A binder for this site on FlbT, a flagellar protein from Oryzomonas rubra, has to cover greasy patches of helix and strand that lie among charged side chains. Burying nonpolar surface pays, but taking water from a charge without offering it a partner is costly.

Target sequence: MPLKLTLKPQEKVIIGGAVVKNGASTSHFTIENNVPVLRQADILTEAEATTPCRRIYLALQLMYIDEDNCAVTLPIFSALVDELLEAVPSMKELISKTNQYTLNKEYYQALKQAKKLIAYEEELLINVSKSC

Starting design, an 89-residue minibinder: QTIPEEAAKLFMELVENPDASEEKRERLIELAKEYLKKKGIEDVTDEEIEEFVDDEIREGRKNLGLSKIDRLLNAANFLRRLVEKFVFQ

Computed backbone of the complex, before any changes:
């Protein structure tokens, strides 16, 4: 399961909890063992976490990149999930799948599902804007 | 209680209570220093850590209008912000 990475100049990546910033040139390397990896494009900032689904993503992201934070963050994740289920029942299937991966400690898969939550949420917001 | 659990609790207490004891502030600074050391970030002065903690408490107080859950999530990210601040200084 080696992961080949190509980093753009100055690109940031989180590898095994380490915050890595590439230098002035494109870099190529392989991560030979299984560690959490989160590319800059997949990193959600706290400033960007402005919706319920993005807050769920942020919580998952914290648990994925820093196992030390799982004990404090998992209850927060669960509360966010409960709030979303109550507010948007139509997301029940997507939320259930996200929650299942989280409980199995499959955080990367949970993050991929949470991207679907965010996409669905954005589509709902667009449709509400057009209908109003 | 782990470093993240205690740090998040102390951060919330300090943000929510302007009259919180100096002992709690000093404990949070100690935890921040311990966490940076655990992450291999050792070229940070005590003064820099103290300033970061004080700035974070001040910024956290601007978020008191948010829901409890959102404030808890913010507190859970305190140590993450600490690491990011000093990895790229």
């Amino acid at each position: 399961m080696p992961l080949k990475l190509t980093l753009k100049p100055q690109e940031k990546v989180i590898i095994g909890g380490a915050v890595v910033k590439n230098g002035a040139s494109t870099s190529h390397f392989t991560i030979e063992n299984n560690v959490p990896v989160l590319r800059q494009a997949d990193i959600l900032t706290e400033a960007e976490a402005t919706t319920p689904c993005r807050r769920i993503y942020l919580a998952l992201q914290l648990m994925y990149i820093d196992e030390d934070n799982c004990a404090v963050t998992l209850p927060i994740f669960s509360a966010l999930v409960d709030e979303l289920l109550e507010a948007v029942p139509s997301m029940k299937e997507l939320i259930s799948k996200t929650n299942q991966y989280t409980l199995n400690k499959e955080y990367y898969q949970a993050l991929k599902q949470a991207k679907k939550l965010i996409a669905y949420e954005e589509e709902l917001l667009i449709n509400v804007s057009k209908s109003c | 209680q782990t470093i993240p659990e205690e740090a998040a609790k102390l951060f919330m207490e300090l943000v929510e209570n302007p009259d919180a004891s100096e002992e709690k502030r000093e404990r949070l600074i100690e935890l921040a220093k311990e966490y940076l050391k655990k992450k291999g970030i050792e070229d940070v002065t005590d003064e820099e850590i103290e300033e970061f903690v004080d700035d974070e408490i001040r910024e956290g107080r601007k978020n008191l209008g948010l829901s409890k859950i959102d404030r808890l999530l913010n507190a859970a990210n305190f140590l993450r912000r600490l690491v990011e601040k000093f990895v790229f200084q």

All structures here, and all verdicts on whether binding rises, falls or holds, are computed rather than measured. Each step makes a pair of swaps in the baseline, the best design so far, so credit and blame are hard to divide.

## Step 1: L73K and R80E

When introduced into this binder, L73K and R80E are predicted to impair binding severely. In the baseline, L73 on helix 4 nestles against the target's R55, L58, A59 and I76, while R80 leans on the target's I65. The variant cannot be placed reliably, but a lysine among greasy residues and beside an arginine is a plausible liability.

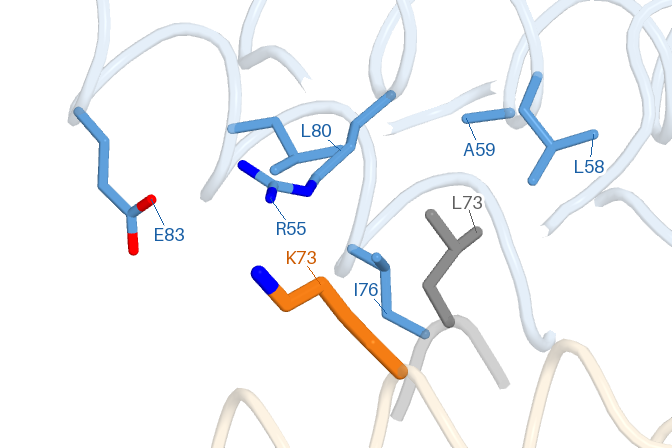
L73K near the target's R55, L58, A59 and I76, with the old side chain gray, the new one orange and target residues blue. These views use one predicted model apiece and draw its polar contacts as dashes; a bond that most other predictions lack is treated as absent in the text.

## Step 2: K39Q and I69L

The K39Q/I69L form is predicted to grip the target more tightly and becomes the baseline. Q39, on helix 2, gives up the lysine's salt bridges to the target's D66 and D68. On helix 4, L69 keeps isoleucine's contacts with the target's A79, L80 and E83 and also reaches I76, while the binder's A76 backbone gains a hydrogen bond to the target's N69. Better packing may outweigh the lost charge pairs.

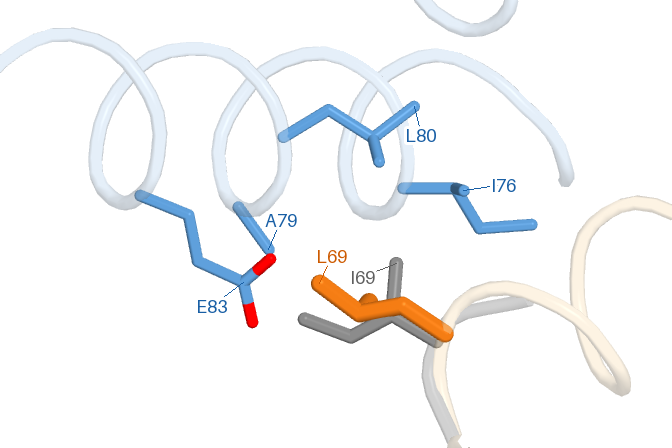
I69L with the target's I76, A79, L80 and E83.

## Step 3: E5D and N74Q

With E5D and N74Q, predicted binding heads downward. E5, on helix 1, lies against the target's A71 and V72; the shorter aspartate trades that for a hydrogen bond to the V72 backbone. Position 74 only grazes the target's E46 either way, so the lost packing is the likelier cause.

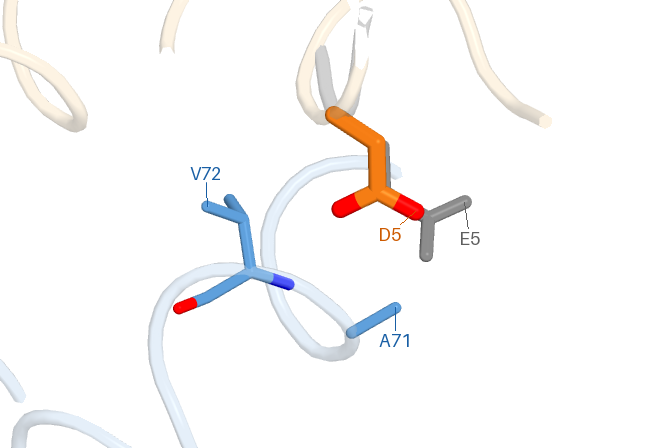
E5D with the target's A71 and V72.

## Step 4: L69N and R80I

The L69N/R80I mutant has greatly diminished predicted binding, and no dependable bound structure emerges. Asparagine puts a polar amide where leucine covered the target's I76, A79 and L80, which probably hurts. Isoleucine may also lack the reach that lets R80 touch the target's I65.

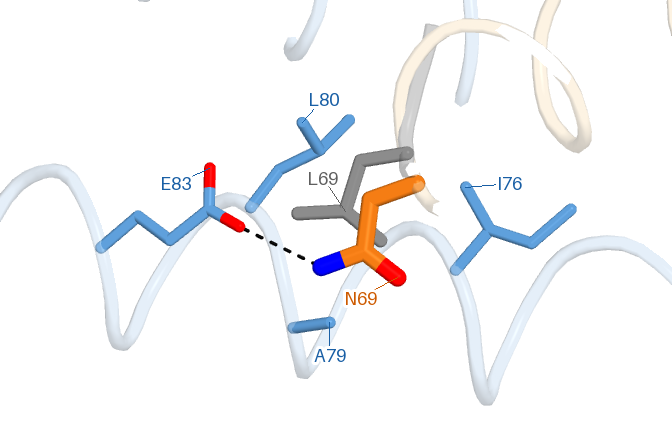
L69N with the target's I76, A79, L80 and E83.

## Step 5: L73E and N74H

Introducing L73E and N74H is expected to impair binding. E73 forms a salt bridge with the target's R55 and still touches I76, but lets go of L58 and A59. H74 merely brushes the target's E46, and contacts shift around helices 1 and 2. The new charge pair apparently cannot replace leucine's nonpolar coverage.

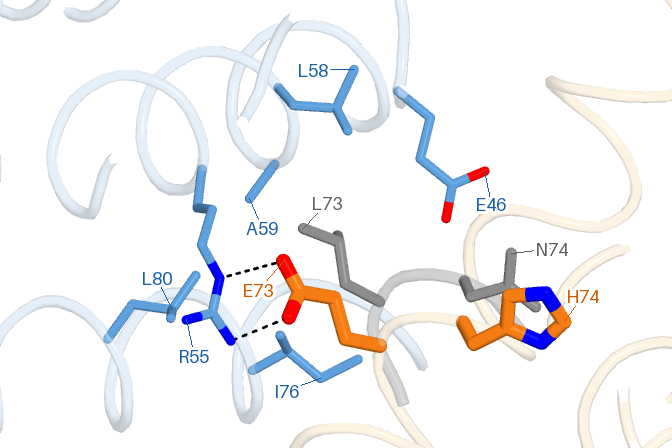
L73E and N74H with the target's E46, R55, L58, A59 and I76.

## Step 6: P4H and F88W

The P4H/F88W form grips more tightly in the model, and both swaps are kept. H4 retains proline's contacts with the target's D68 and N69 and adds a hydrogen bond to D66. At the end of helix 4, W88 stays on the target's K12 and V19, leaves K21, reaches I14 and I43, and hydrogen-bonds to the V20 backbone. Tryptophan's broader ring and NH donor seem well suited to these strands, though the histidine may contribute too.

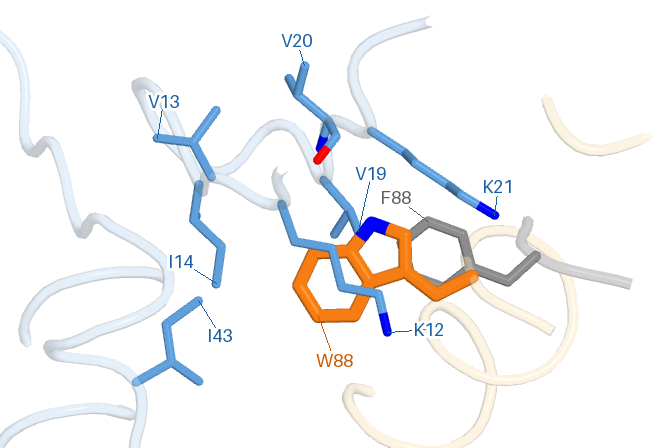
F88W with the target's K12, I14, V19, V20, K21 and I43.

## Step 7: L72V and L73F

For L72V with L73F, the predicted direction is steeply downward. The baseline leucines both touch the target's I76, and the variant has no trustworthy placement. Shortening one while enlarging its neighbor may spoil a close fit.

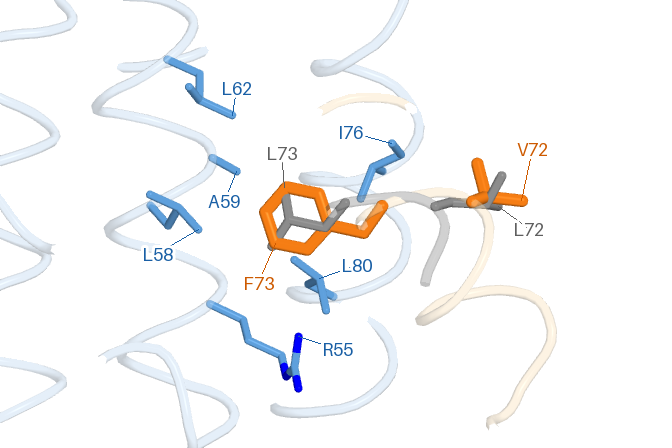
L72V and L73F with the target's R55, L58, A59 and I76.

## Step 8: H4M and L69R

In the H4M/L69R mutant, modelled binding is greatly diminished. M4 touches the target's V72 instead of D66, D68 and N69, losing the hydrogen bond. R69 still meets the target's A79 and E83 but leaves I76 and L80, and no salt bridge to E83 appears in compensation. Either loss could matter.

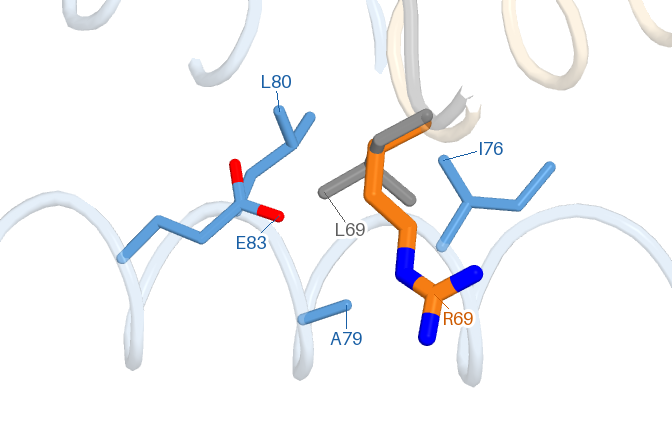
L69R with the target's I76, A79, L80 and E83.

## Step 9: D70F and N74S

Together, D70F and N74S are predicted to improve binding, and they join the baseline. F70 surrenders aspartate's salt bridge to the target's R55 and lies against both R55 and E46. S74 keeps the hydrogen bond that N74 makes to the target's E46 in the outgoing baseline. Long charged side chains have nonpolar stems, and covering them with a ring may offset the lost salt bridge and a few contacts shed elsewhere.

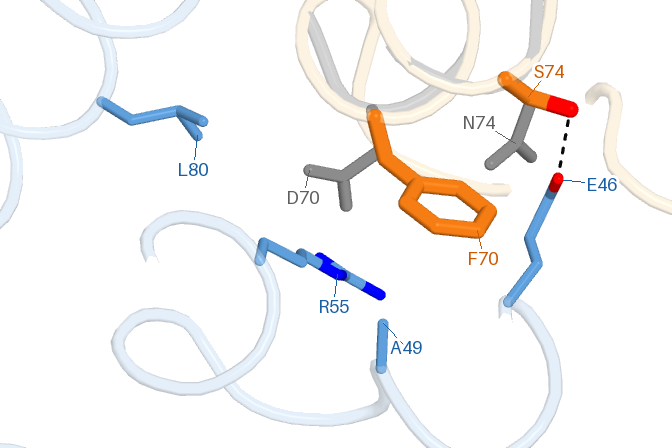
D70F and N74S with the target's E46, A49 and R55.

## Step 10: T2N and Q39K

The T2N/Q39K form is expected to grip about as tightly, so the baseline stands. N2, in a loop, gains a hydrogen bond to the backbone of the target's D68, but the restored K39 finds no lasting partner. Extra hydrogen bonds at the rim may be worth little, since water competes for them.

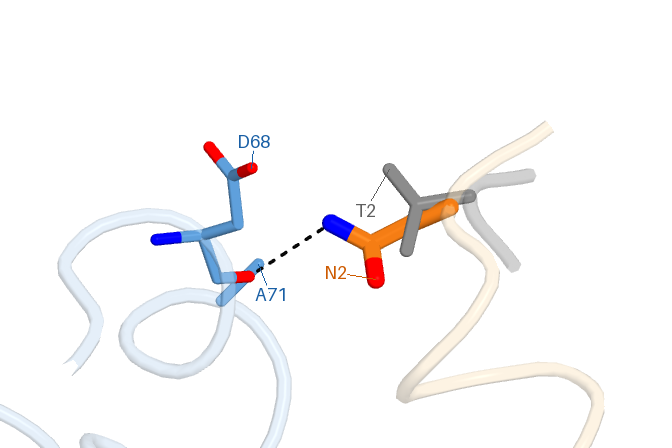
T2N with the target's D68 and A71.

## Step 11: F70L and L73M

F70L and L73M send predicted binding sharply downward. With no credible complex to inspect, the cause is uncertain. Both swaps stay hydrophobic, which suggests that shape matters where the binder meets the target's E46, R55, L58 and A59.

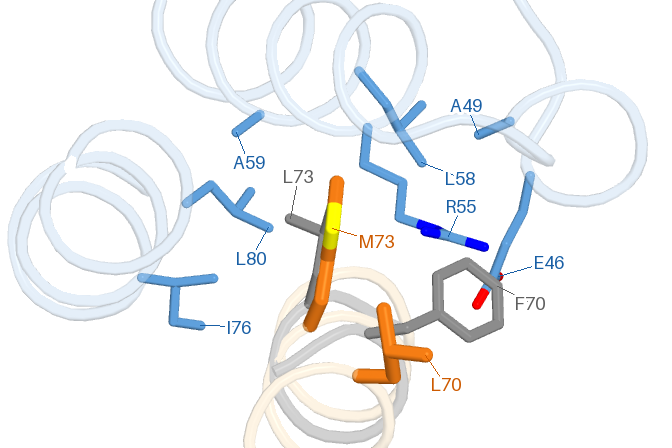
F70L and L73M with the target's E46, R55, L58 and A59.

## Step 12: L66E and V87A

The L66E/V87A mutant shows enhanced predicted binding and takes over as the baseline. L66, in the loop before helix 4, has no persistent target contact, whereas E66 forms a salt bridge with the target's R55. A87 touches the target's V19 as valine did. The likelier benefit is that R55 regains an acidic partner while F70 stays in place.

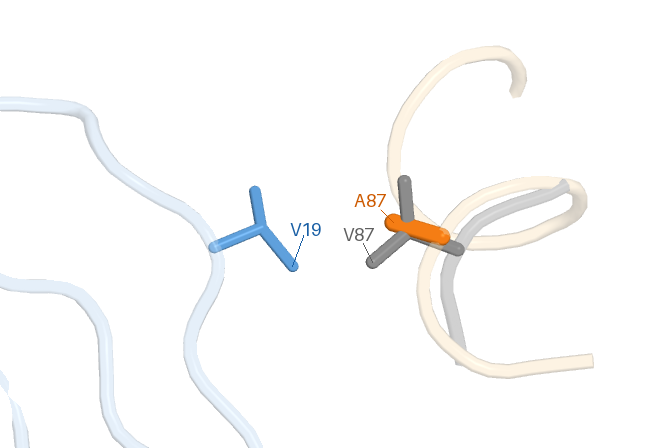
V87A with the target's V19.

## Step 13: K68R and R80Q

K68R and R80Q have essentially no effect on predicted binding and are not kept. Neither lysine nor arginine at binder position 68 holds on to the target. Q80 rests on the target's L62 and I65 just as arginine does, suggesting that this contact depends on the side chain's stem more than its charge.

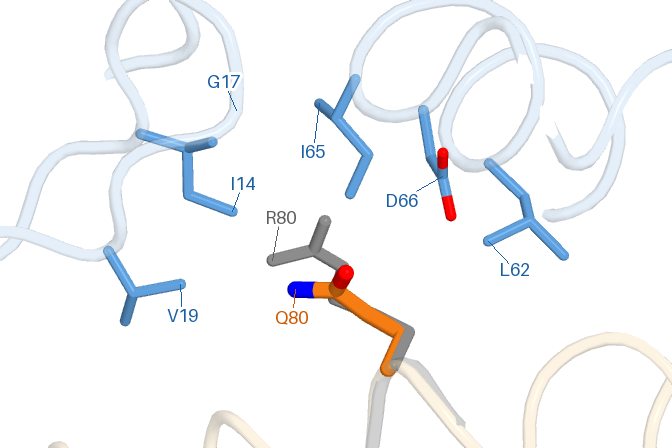
R80Q with the target's L62, I65 and D66.

## Step 14: L72F and R80P

The L72F/R80P form grips far less tightly in the model. F72 keeps the target's I76 and adds V72, while P80 keeps the target's L62 but loses I65. Proline lacks the backbone NH that a helix needs, so strain in helix 4 is a reasonable suspect, despite new contacts elsewhere.

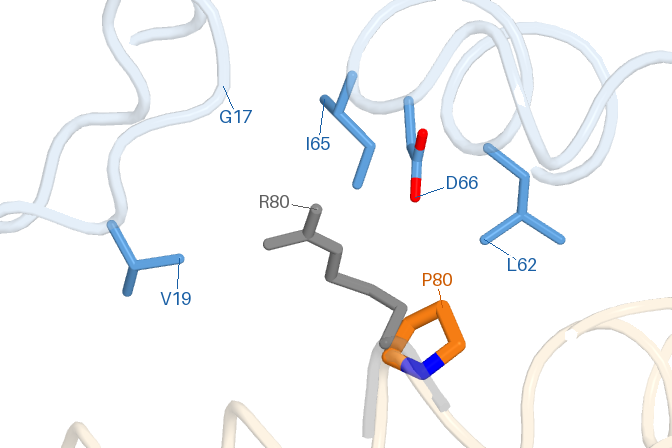
R80P with the target's L62, I65 and D66.

## Step 15: L73F and N77F

With L73F and N77F, computed binding moves sharply downward. Both rings touch more of the target: F73 adds I76 and L80, and F77 adds E46 and L58 to L62. However, the binder's E66 loses its salt bridge to the target's R55, and F70 and S74 lose hold of the target's E46. The added bulk seems to disrupt neighboring interactions.

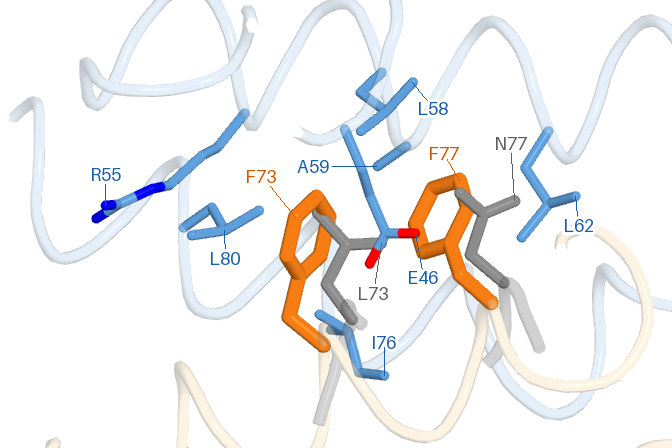
L73F and N77F with the target's E46, R55, L58, L62, I76 and L80.

## Step 16: H4L and L73F

Predicted binding of the H4L/L73F mutant is greatly diminished, and its placement is unresolved. Leucine cannot make histidine's hydrogen bond to the target's D66. F73 has now accompanied large losses with three different partner swaps, which implicates the ring without isolating it.

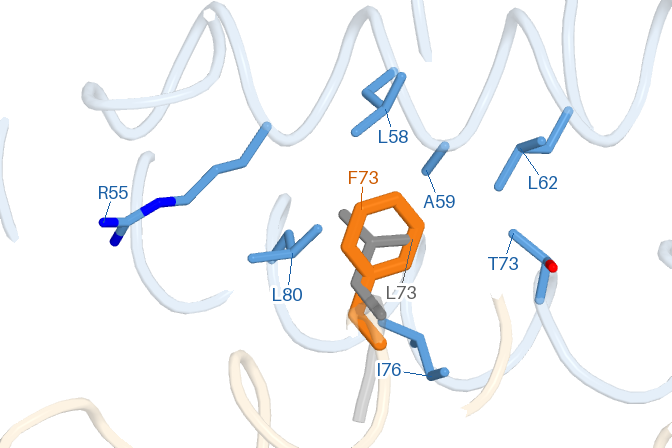
L73F with the target's R55, L58, A59 and I76.

## Step 17: R80K and V83Q

When introduced, R80K and V83Q impair modelled binding. K80 still touches the target's L62 and I65, and Q83 still touches the target's V19, so the contacts do not explain the drop. A polar amide may simply be a poorer neighbor for V19.

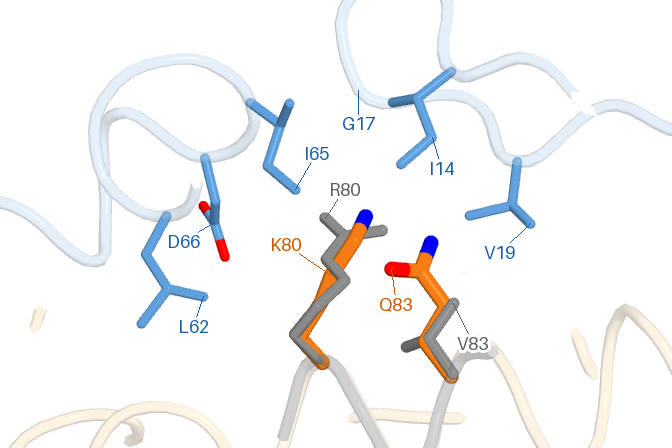
R80K and V83Q with the target's V19, L62 and I65.

## Step 18: E5V and F70Y

The E5V/F70Y form is predicted to grip less tightly. V5 keeps its contact with the target's V72. Y70 keeps the ring contacts and adds hydrogen bonds to the target's E46, including its backbone. Nothing here explains the decline, although a hydroxyl must shed water to make such bonds.

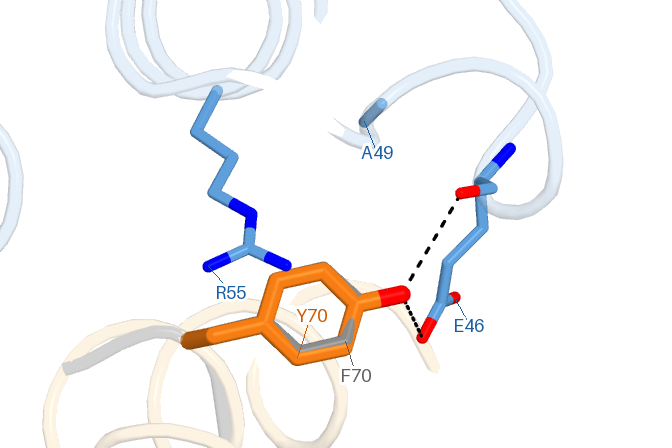
F70Y with the target's E46, A49 and R55.

## Step 19: F70V and L73V

For F70V with L73V, predicted binding goes steeply downward. V70 retains only the target's R55, and V73 only the target's L58. Valine is probably too short to cover this patch, and its branching near the backbone is unfavorable in a helix.

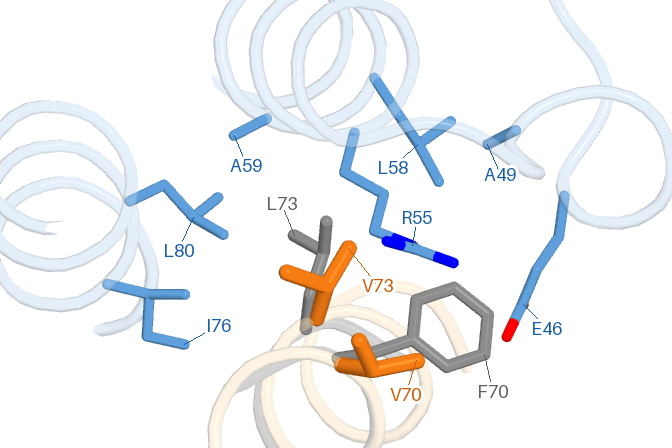
F70V and L73V with the target's E46, R55, L58 and A59.

## The resulting design

The best design is the baseline from step 12, carrying P4H, K39Q, L66E, I69L, D70F, N74S, V87A and F88W. It is predicted to bind far better than the start, and its interface is modelled with confidence.

Final sequence: QTIHEEAAKLFMELVENPDASEEKRERLIELAKEYLKKQGIEDVTDEEIEEFVDDEIREGRKNLGESKLFRLLSAANFLRRLVEKFAWQ

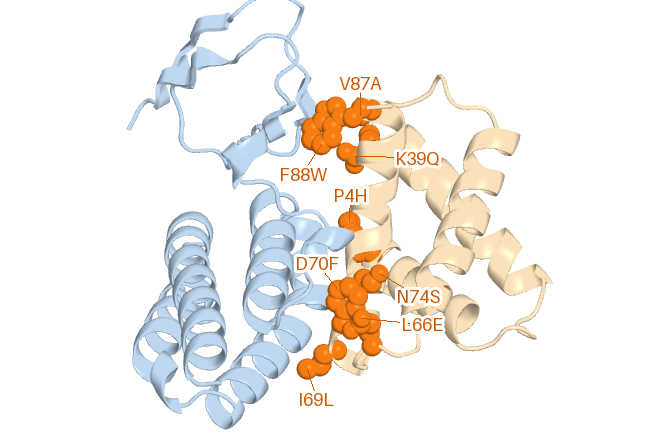
The final complex, with the target pale blue, the binder pale orange and side chains that differ from the start as orange spheres.

## What this target wants

The predictions favor a closely fitted nonpolar face on binder helix 4. That means leucine at 69 for the target's A79 and L80, at 72 for I76, and at 73 for L58 and A59. Every variant replacing L73 fares worse, though always alongside another swap. Phenylalanine at binder position 70 covers the target's E46 and R55. Position 80 appears to need a long stem for the target's L62 and I65, with arginine or glutamine both serving. Against the target's strands, the favored set is V83, A87 and W88.

Around that face, the predictions favor polar partners: the binder's H4 for the target's D66, E66 for R55, and S74 and R81 for E46. The binder's E5 lends its stem to the target's V72.

They disfavor polar or charged residues at binder positions 69 and 73, extra bulk at 73 and 77 together, valines at 70 and 73 together, and probably proline within helix 4. Added contacts or hydrogen bonds alone do not guarantee better predicted binding.